Student: The target is a nuclear transport factor 2 family protein from Tomitella.

Target sequence: MTALSVADRLDLADLVDRYAALVDDRDHDALGALFTPDAVLRQPRPPKQMDPVDEVVGRAAIAGNFARLDGLRATQHAVVGKVFTAGSDGAASGRIACIAHHVSVSDDRSVDHAWHLTYEDVYRRTDGVWQIAARTLRLGWIEKRTVGAVRAP

Starting minibinder sequence: NRSGFSHAELKRMLREAIAIAKKMRLDPDLIASLERTFDENDEDTDENNDKLANAIMAFNFVLRLALWD

This is the structural model for those sequences.
């Protein structure tokens, strides 16, 4: 098992940050391209199911799954910590701390549901390119708060 | 289509979603987007059915948050 190079660590950090940016931009196809073709996404269905029991398999299904966020006025996936661990050749894992803000509006108010979570990631490098082979969303808690102003779409 | 629902079922589900969104006074931009998707995907094709299903999924996520308690 070889330690992750500086270049590998930088590429993995960029991969994680690109996920957050593409989710928030709603660029579902570009987001899907960050995953291996047969990747697995495991996610919760809060509030009633906080554990990551919902499994989405394959790049196309994963890209389609992110359309679920299209009804929100805004999201911001704040990456707040990244720990990468070397695996076998061409493999690595990650523990990524994230606060995923979900802003919805109604006639009465604007609300942010902020998900405090950890991504447990498996990465694979193919032809010099790192991709997400698995991502498991471990939800810790959700904050709900009224927000004062939200940019127009 | 990936949803497992027929085109007719997806159209009915999205119509119901729009009615609920209006009754709950959800985001007008969301409502407009749902209406546009409903109006623009009348042909029974896999591509159109995926768009209808995606719109329903987007609505369901927002509804779940709006009903949070």
């Amino acid at each position: 098992m070889t330690a992750l190079s500086v270049a590998d660590r930088l590429d993995l950090a960029d991969l994680v940050d690109r996920y957050a940016a593409l989710v928030d931009d709603r660029d579902h196809d570009a987001l899907g391209a960050l995953f291996t073709p047969d990747a697995v996404l495991r996610q919760p269905r809060p509030p009633k199911q906080m554990d990551p029991v919902d499994e989405v398999v394959g790049r196309a299904a994963i890209a389609g799954n992110f359309a679920r966020l299209d009804g929100l006025r805004a999201t911001q996936h704040a990456v707040v910590g990244k720990v990468f661990t070397a695996g076998s050749d061409g493999a690595a894992s990650g523990r990524i701390a994230c606060i995923a803000h979900h802003v919805s509006v109604s006639d009465d108010r604007s609300v942010d549901h902020a998900w405090h979570l950890t991504y447990e990631d498996v990465y694979r490098r193919t032809d010099g390119v790192w991709q997400i082979a698995a991502r498991t969303l471990r939800l810790g808690w959700i904050e709900k708060r009224t927000v004062g102003a939200v940019r127009a779409p | 289509n990936r949803s497992g629902f027929s085109h007719a079922e997806l159209k009915r589900m999205l119509r119901e979603a729009i009615a609920i969104a209006k009754k709950m006074r959800l985001d007008p931009d969301l409502i407009a987007s749902l209406e546009r998707t409903f109006d623009e995907n009348d042909e029974d094709t896999d591509e159109n059915n995926d768009k209808l299903a995606n719109a329903i999924m987007a609505f369901n996520f927002v509804l779940r948050l709006a009903l949070w308690d």

Tutor: All the structures and binding changes we discuss are computational predictions, not experimental observations.

Student: The first variant has Ala58→Val in the binder's third helix, where alanine rests against the target's Arg68 and Asp70. What happens?

Tutor: Predicted binding is reduced. Valine meets the same residues, but nearby contacts shift: binder Asn54 leaves target Ala67, and binder Val62 leaves target Leu72. The branched side chain may be too bulky for this spot.

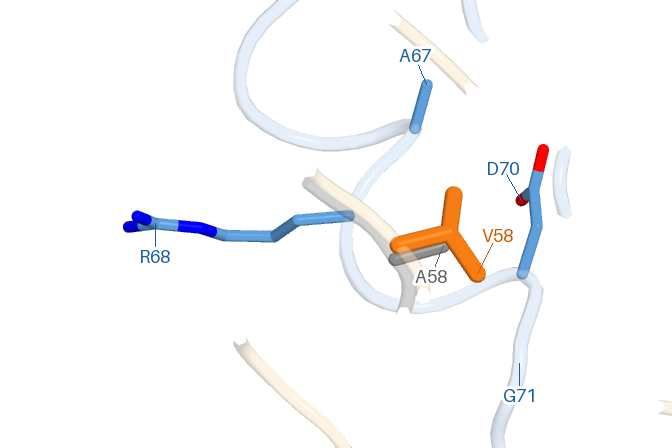
Binder Ala58→Val beside target Ala67, Arg68, Asp70 and Gly71, with the old side chain gray, the new one orange and target residues blue. Dashes in these pictures mark polar contacts in a single prediction; the discussion ignores those that don't recur across predictions.

Student: What about Asp27→Val? This binder loop aspartate makes a salt bridge with target Arg73 and a backbone hydrogen bond with target Val105.

Tutor: That variant is a poorer predicted binder. Valine lies against target Ser104 and Val105, but both polar links disappear, as does the backbone bond from binder Arg25 to target Asp107. The aspartate probably helps position the whole loop.

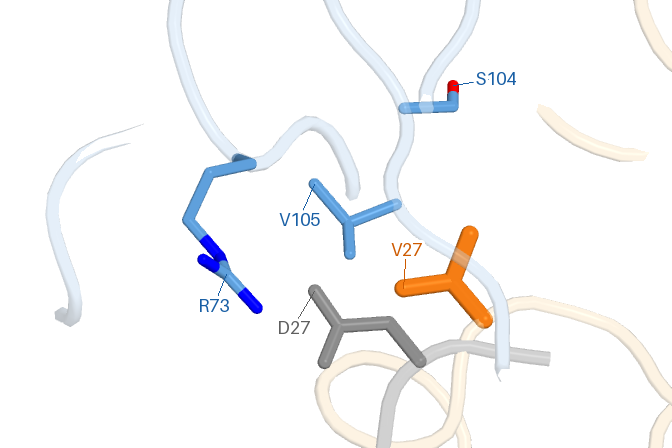
Binder Asp27→Val with target Arg73, Ser104 and Val105.

Student: In that loop, Arg25 has both a backbone bond and a salt bridge to target Asp107. How does Arg25→Lys fare?

Tutor: Predicted binding is essentially unchanged. Lysine keeps the backbone bond and the packing but loses the salt bridge, suggesting that this charge pair adds little.

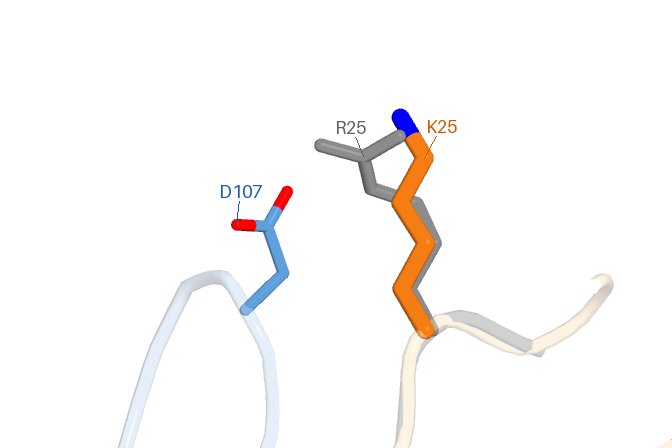
Binder Arg25→Lys next to target Asp107.

Student: And Ala58→Ser, back at the alanine that faces target Arg68 and Asp70?

Tutor: The calculation has no clear preference. Serine keeps those contacts, and binder Met57 also reaches target Ala67. Serine is presumably small enough to fit, though its hydroxyl finds no hydrogen bond with the target.

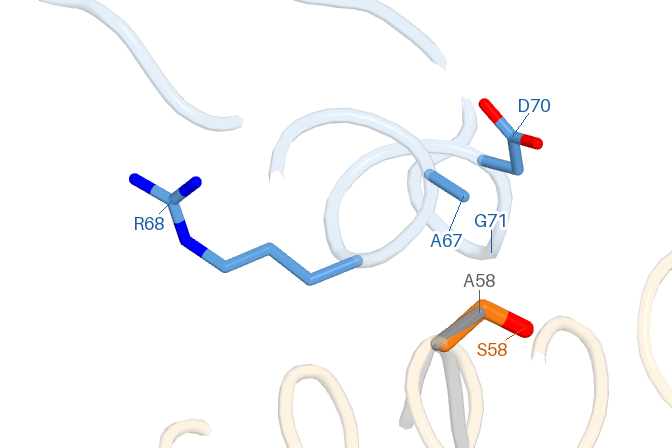
Binder Ala58→Ser among target Ala67, Arg68, Asp70 and Gly71.

Student: Farther along the binder's third helix, Leu65 touches target His113. What does Leu65→Met do?

Tutor: It leaves predicted binding about the same. Methionine reaches target His102 and Trp115 as well as His113, but the cost of ordering a flexible side chain may offset the wider contact.

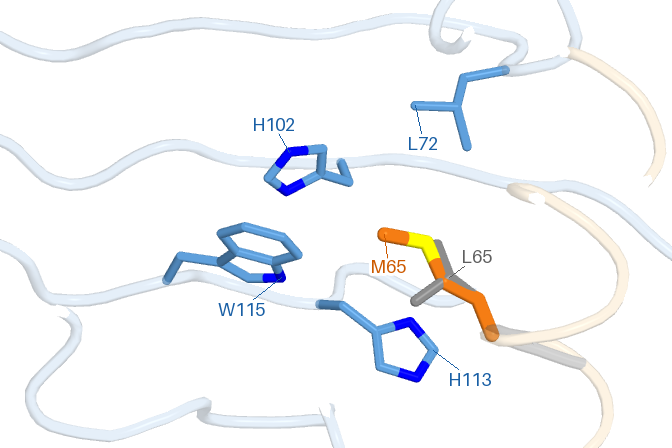
Binder Leu65→Met with target Leu72, His102, His113 and Trp115.

Student: What about Ala58→Met, where the binder meets target Arg68 and Asp70?

Tutor: The calculation disfavors it. Methionine contacts target Asp70 and Gly71 but not Arg68. Neighboring contacts rearrange, with binder Asn54 losing target Ala67 and binder Met57 losing target Asn65. As with valine, extra bulk seems to change how the helix sits.

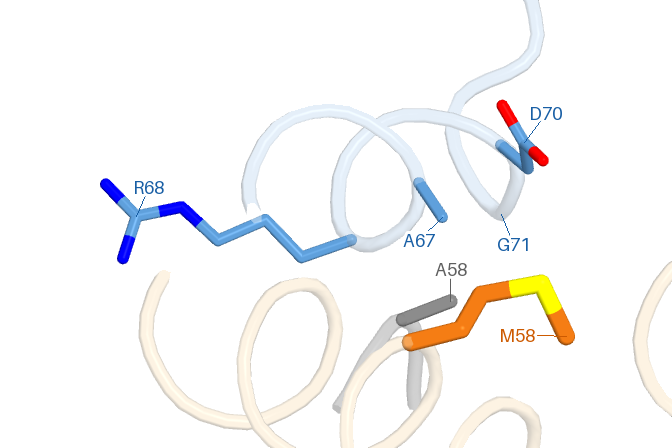
Binder Ala58→Met near target Ala67, Arg68, Asp70 and Gly71.

Student: Leu30, in the binder's second helix, lies against target Gly71. How does Leu30→Val compare?

Tutor: It is a poorer predicted binder. Valine still touches Gly71, while binder Arg64 loses target Pro47. Glycine leaves its backbone exposed, and the shorter valine may cover it less well. Valine also tends to suit helices less than leucine does.

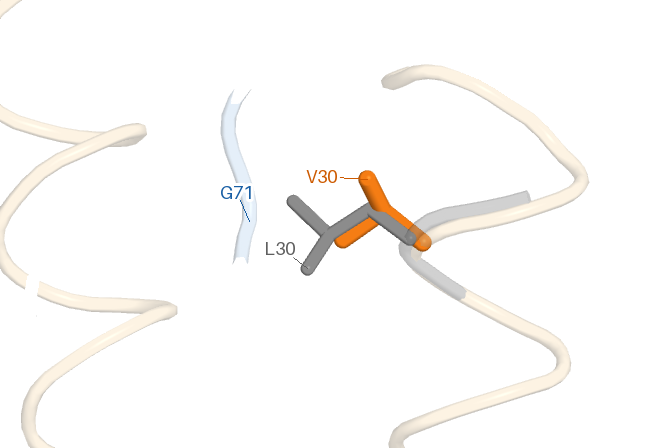
Binder Leu30→Val opposite target Gly71.

Student: Next is Trp68→Ser, near the binder's end. Tryptophan contacts target Pro46, Pro47, His113, Ile142 and Lys144, with a backbone hydrogen bond to that lysine.

Tutor: Predicted binding is about unchanged. Serine keeps only the packing against Pro47 and forms a hydrogen bond to His113. That bond might compensate in part, but the contacts don't really explain why losing so much surface costs so little.

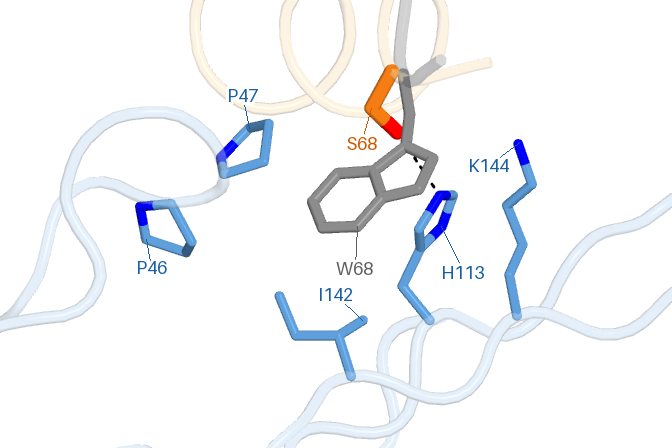
Binder Trp68→Ser with target Pro46, Pro47, His113, Ile142 and Lys144.

Student: And Leu26→Gln? This binder loop leucine only grazes target Val105 and Ser106.

Tutor: The calculation rates the variant level with the running best. Glutamine makes equally faint contact, and binder Met57 trades target Asn65 for Ala67. This side chain probably contributes little to the interface.

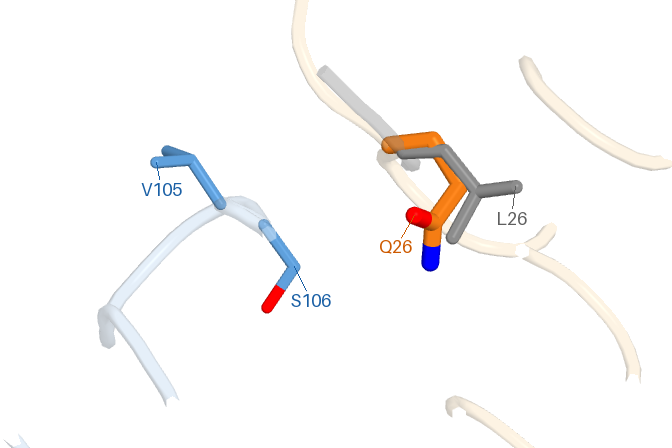
Binder Leu26→Gln beside target Val105 and Ser106.

Student: Arg64, in the binder's third helix, leans on target Pro47. What follows from Arg64→Gln?

Tutor: There is no appreciable change in predicted binding. Glutamine merely brushes target Arg45 and Pro46, so the proline contact looks dispensable. The starting design is still the running best.

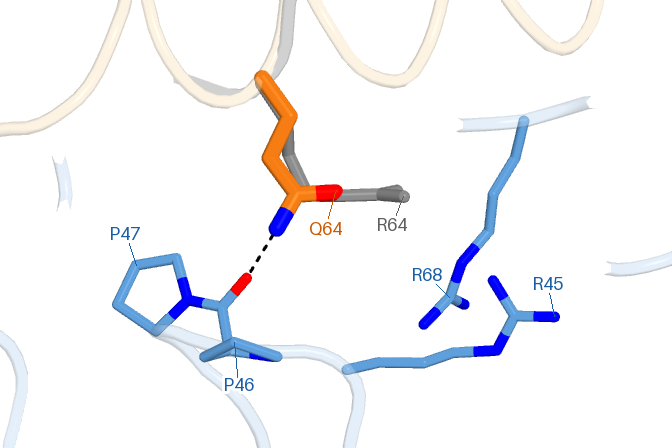
Binder Arg64→Gln with target Arg45, Pro46, Pro47 and Arg68.

Student: What about Leu30→Phe, at the leucine over target Gly71?

Tutor: Predicted binding is improved, and this becomes the running best. Phenylalanine has the same partner, Gly71, and binder Val62 loses target Leu72, so no new partner explains the gain. A flat ring may cover the glycine backbone more fully.

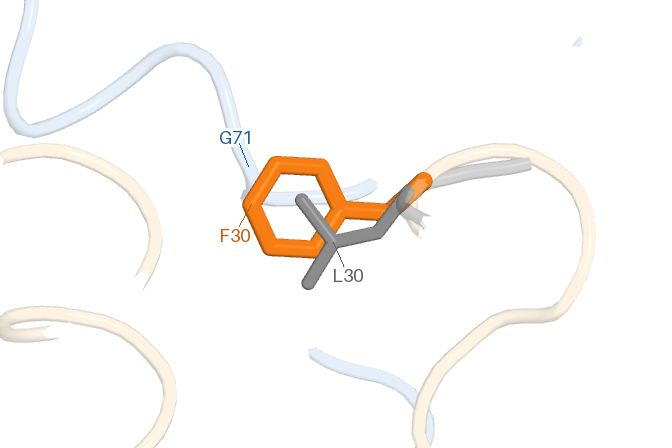
Binder Leu30→Phe facing target Gly71.

Student: With Phe30 kept, the next substitution is its neighbor, Asp29→Tyr. The aspartate forms a salt bridge with target Arg73 and touches target Pro153.

Tutor: This is a better predicted binder, so the running best now carries Tyr29 and Phe30. Tyrosine gives up the salt bridge and settles against target Arg73, Ala152 and Pro153. Its broad ring likely offers more than the charge did, especially as binder Asp27 still pairs with Arg73.

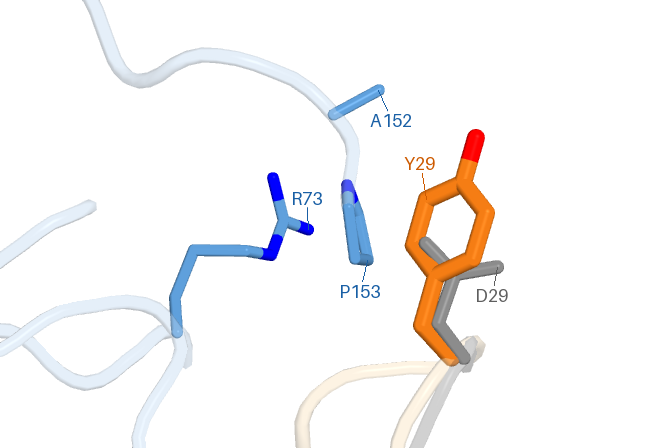
Binder Asp29→Tyr with target Arg73, Ala152 and Pro153.

Student: On that background, what does Asp27→Ser do? The aspartate has that salt bridge to target Arg73, plus its backbone bond to target Val105.

Tutor: Predicted binding is sharply reduced. Serine hardly reaches either residue. Binder Arg25 loses its backbone bond to target Asp107 and a salt bridge it makes with target Asp108 in the running best, and binder Tyr29 comes off Arg73. Even the backbone bonds seem to depend on the aspartate holding the loop.

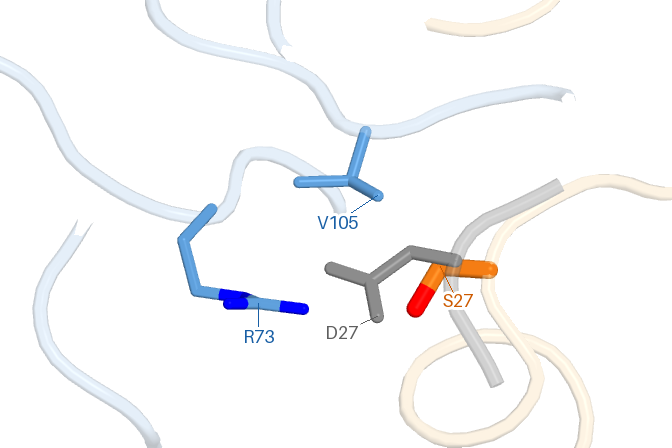
Binder Asp27→Ser near target Arg73 and Val105.

Student: How about Ala58→Lys, at the alanine touching target Arg68 and Asp70?

Tutor: It is disfavored by the calculation. Lysine touches both but makes no salt bridge with Asp70. Binder Asn54 and Met57 lose target Ala67 and Asn65 respectively, just as with valine and methionine, which again suggests crowding.

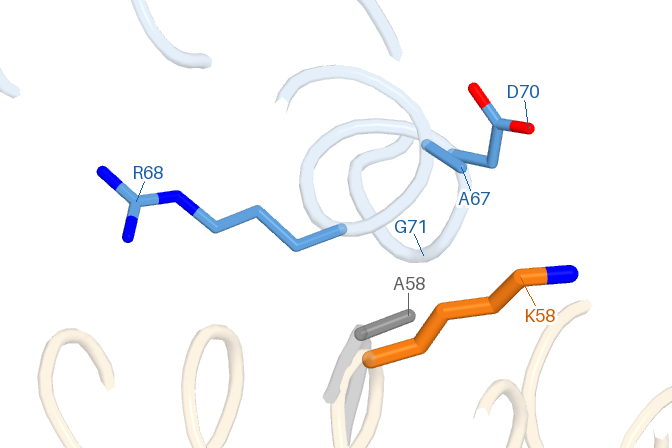
Binder Ala58→Lys among target Ala67, Arg68, Asp70 and Gly71.

Student: And Leu65→His, where the binder's leucine meets target His113?

Tutor: That makes a poorer predicted binder. Histidine retains the contact, and binder Arg64 gains target Pro46, so the contacts alone give no explanation. Since methionine is tolerated, the site may prefer a nonpolar, adaptable chain to a polar ring.

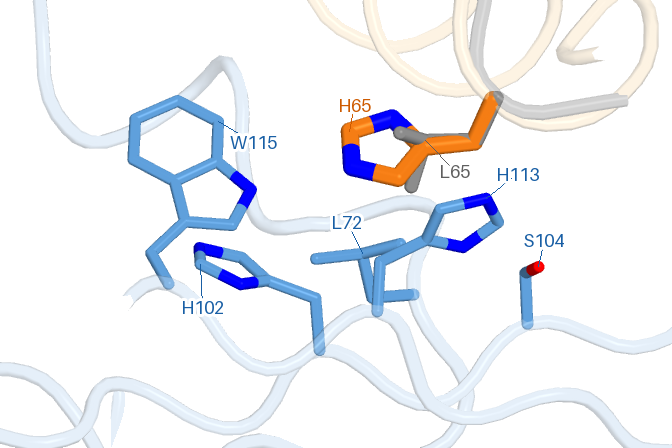
Binder Leu65→His with target Leu72, His102, Ser104, His113 and Trp115.

Student: What happens with Phe30→Asn, replacing the ring over target Gly71?

Tutor: Predicted binding is reduced. Asparagine still reaches Gly71, while binder Arg25 loses its salt bridge to target Asp108. Together with valine and leucine, this suggests that the amount of nonpolar surface here matters.

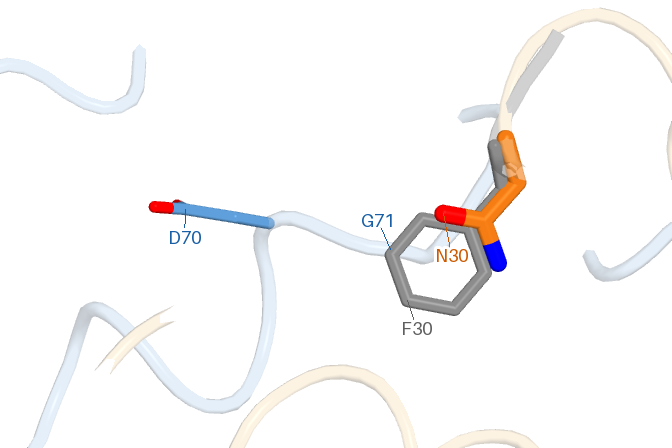
Binder Phe30→Asn beside target Asp70 and Gly71.

Student: Arg64→Ala replaces the binder arginine resting on target Pro47. How does it do?

Tutor: The calculation neither favors nor disfavors it. Alanine has no persistent contact with the target, which supports the inference from glutamine that this side chain adds little.

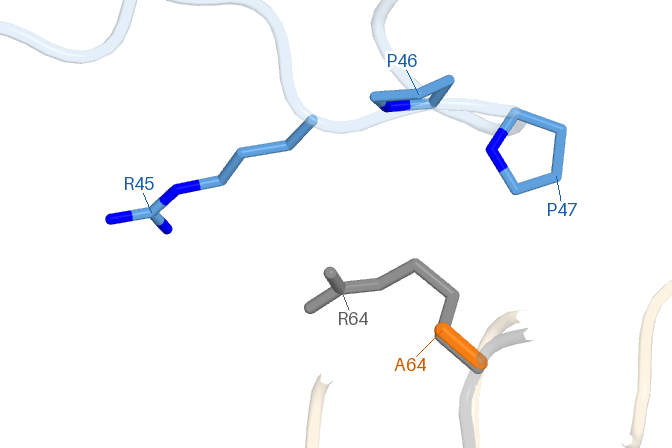
Binder Arg64→Ala with target Arg45, Pro46 and Pro47.

Student: And Asp27→Met, at the loop aspartate linked to target Arg73 and Val105?

Tutor: It is a much poorer predicted binder. Methionine lies against target Ser104 and Val105 without the salt bridge or backbone bond. Binder Arg25 loses its backbone bond to target Asp107 and its bridge to Asp108, and binder Tyr29 loses target Ala152. Nonpolar contact apparently cannot replace the aspartate's anchoring.

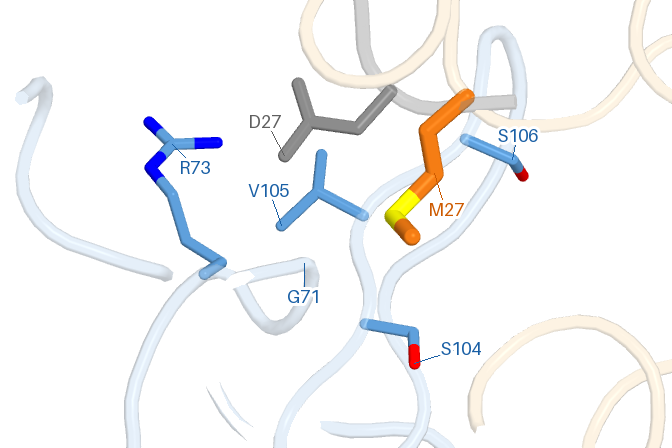
Binder Asp27→Met with target Gly71, Arg73, Ser104, Val105 and Ser106.

Student: Which design comes out best overall?

Tutor: The one carrying Leu30→Phe and Asp29→Tyr. It is a better predicted binder than the start, and its interface is modelled with confidence.

Final sequence: NRSGFSHAELKRMLREAIAIAKKMRLDPYFIASLERTFDENDEDTDENNDKLANAIMAFNFVLRLALWD

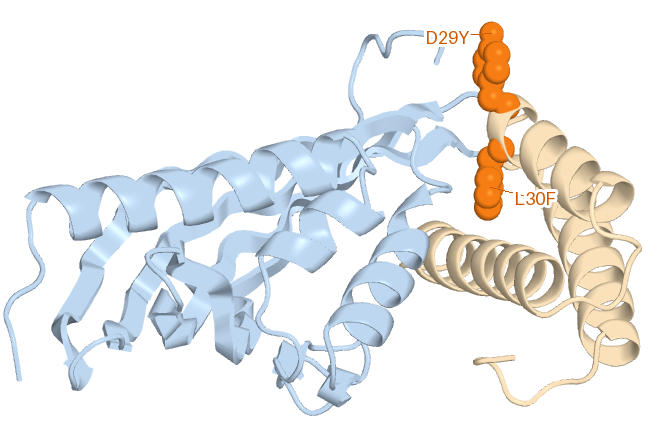
The final complex, with the target pale blue, the binder pale orange and the substituted side chains, Tyr29 and Phe30, as orange spheres.

Student: So what does this target want from a binder?

Tutor: The predictions favor aspartate at binder position 27, pairing with target Arg73 while the loop's backbone bonds to target Val105 and Asp107. Nearby they favor aromatic rings: tyrosine at 29 against target Arg73, Ala152 and Pro153, and phenylalanine at 30 over target Gly71.

In the binder's third helix, they favor a small residue at 58, alanine or serine, and a nonpolar one at 65, leucine or methionine. Binder Phe61 nestles among target Arg68, Leu69, Leu72, His102 and Trp115 and looks central, though no variant tests it. Binder positions 25, 26, 64 and 68 tolerate the substitutions tried, so extensive contact need not mean importance.

The predictions argue against enlarging binder position 58 beyond serine, putting valine or asparagine at 30 or histidine at 65, and above all replacing Asp27.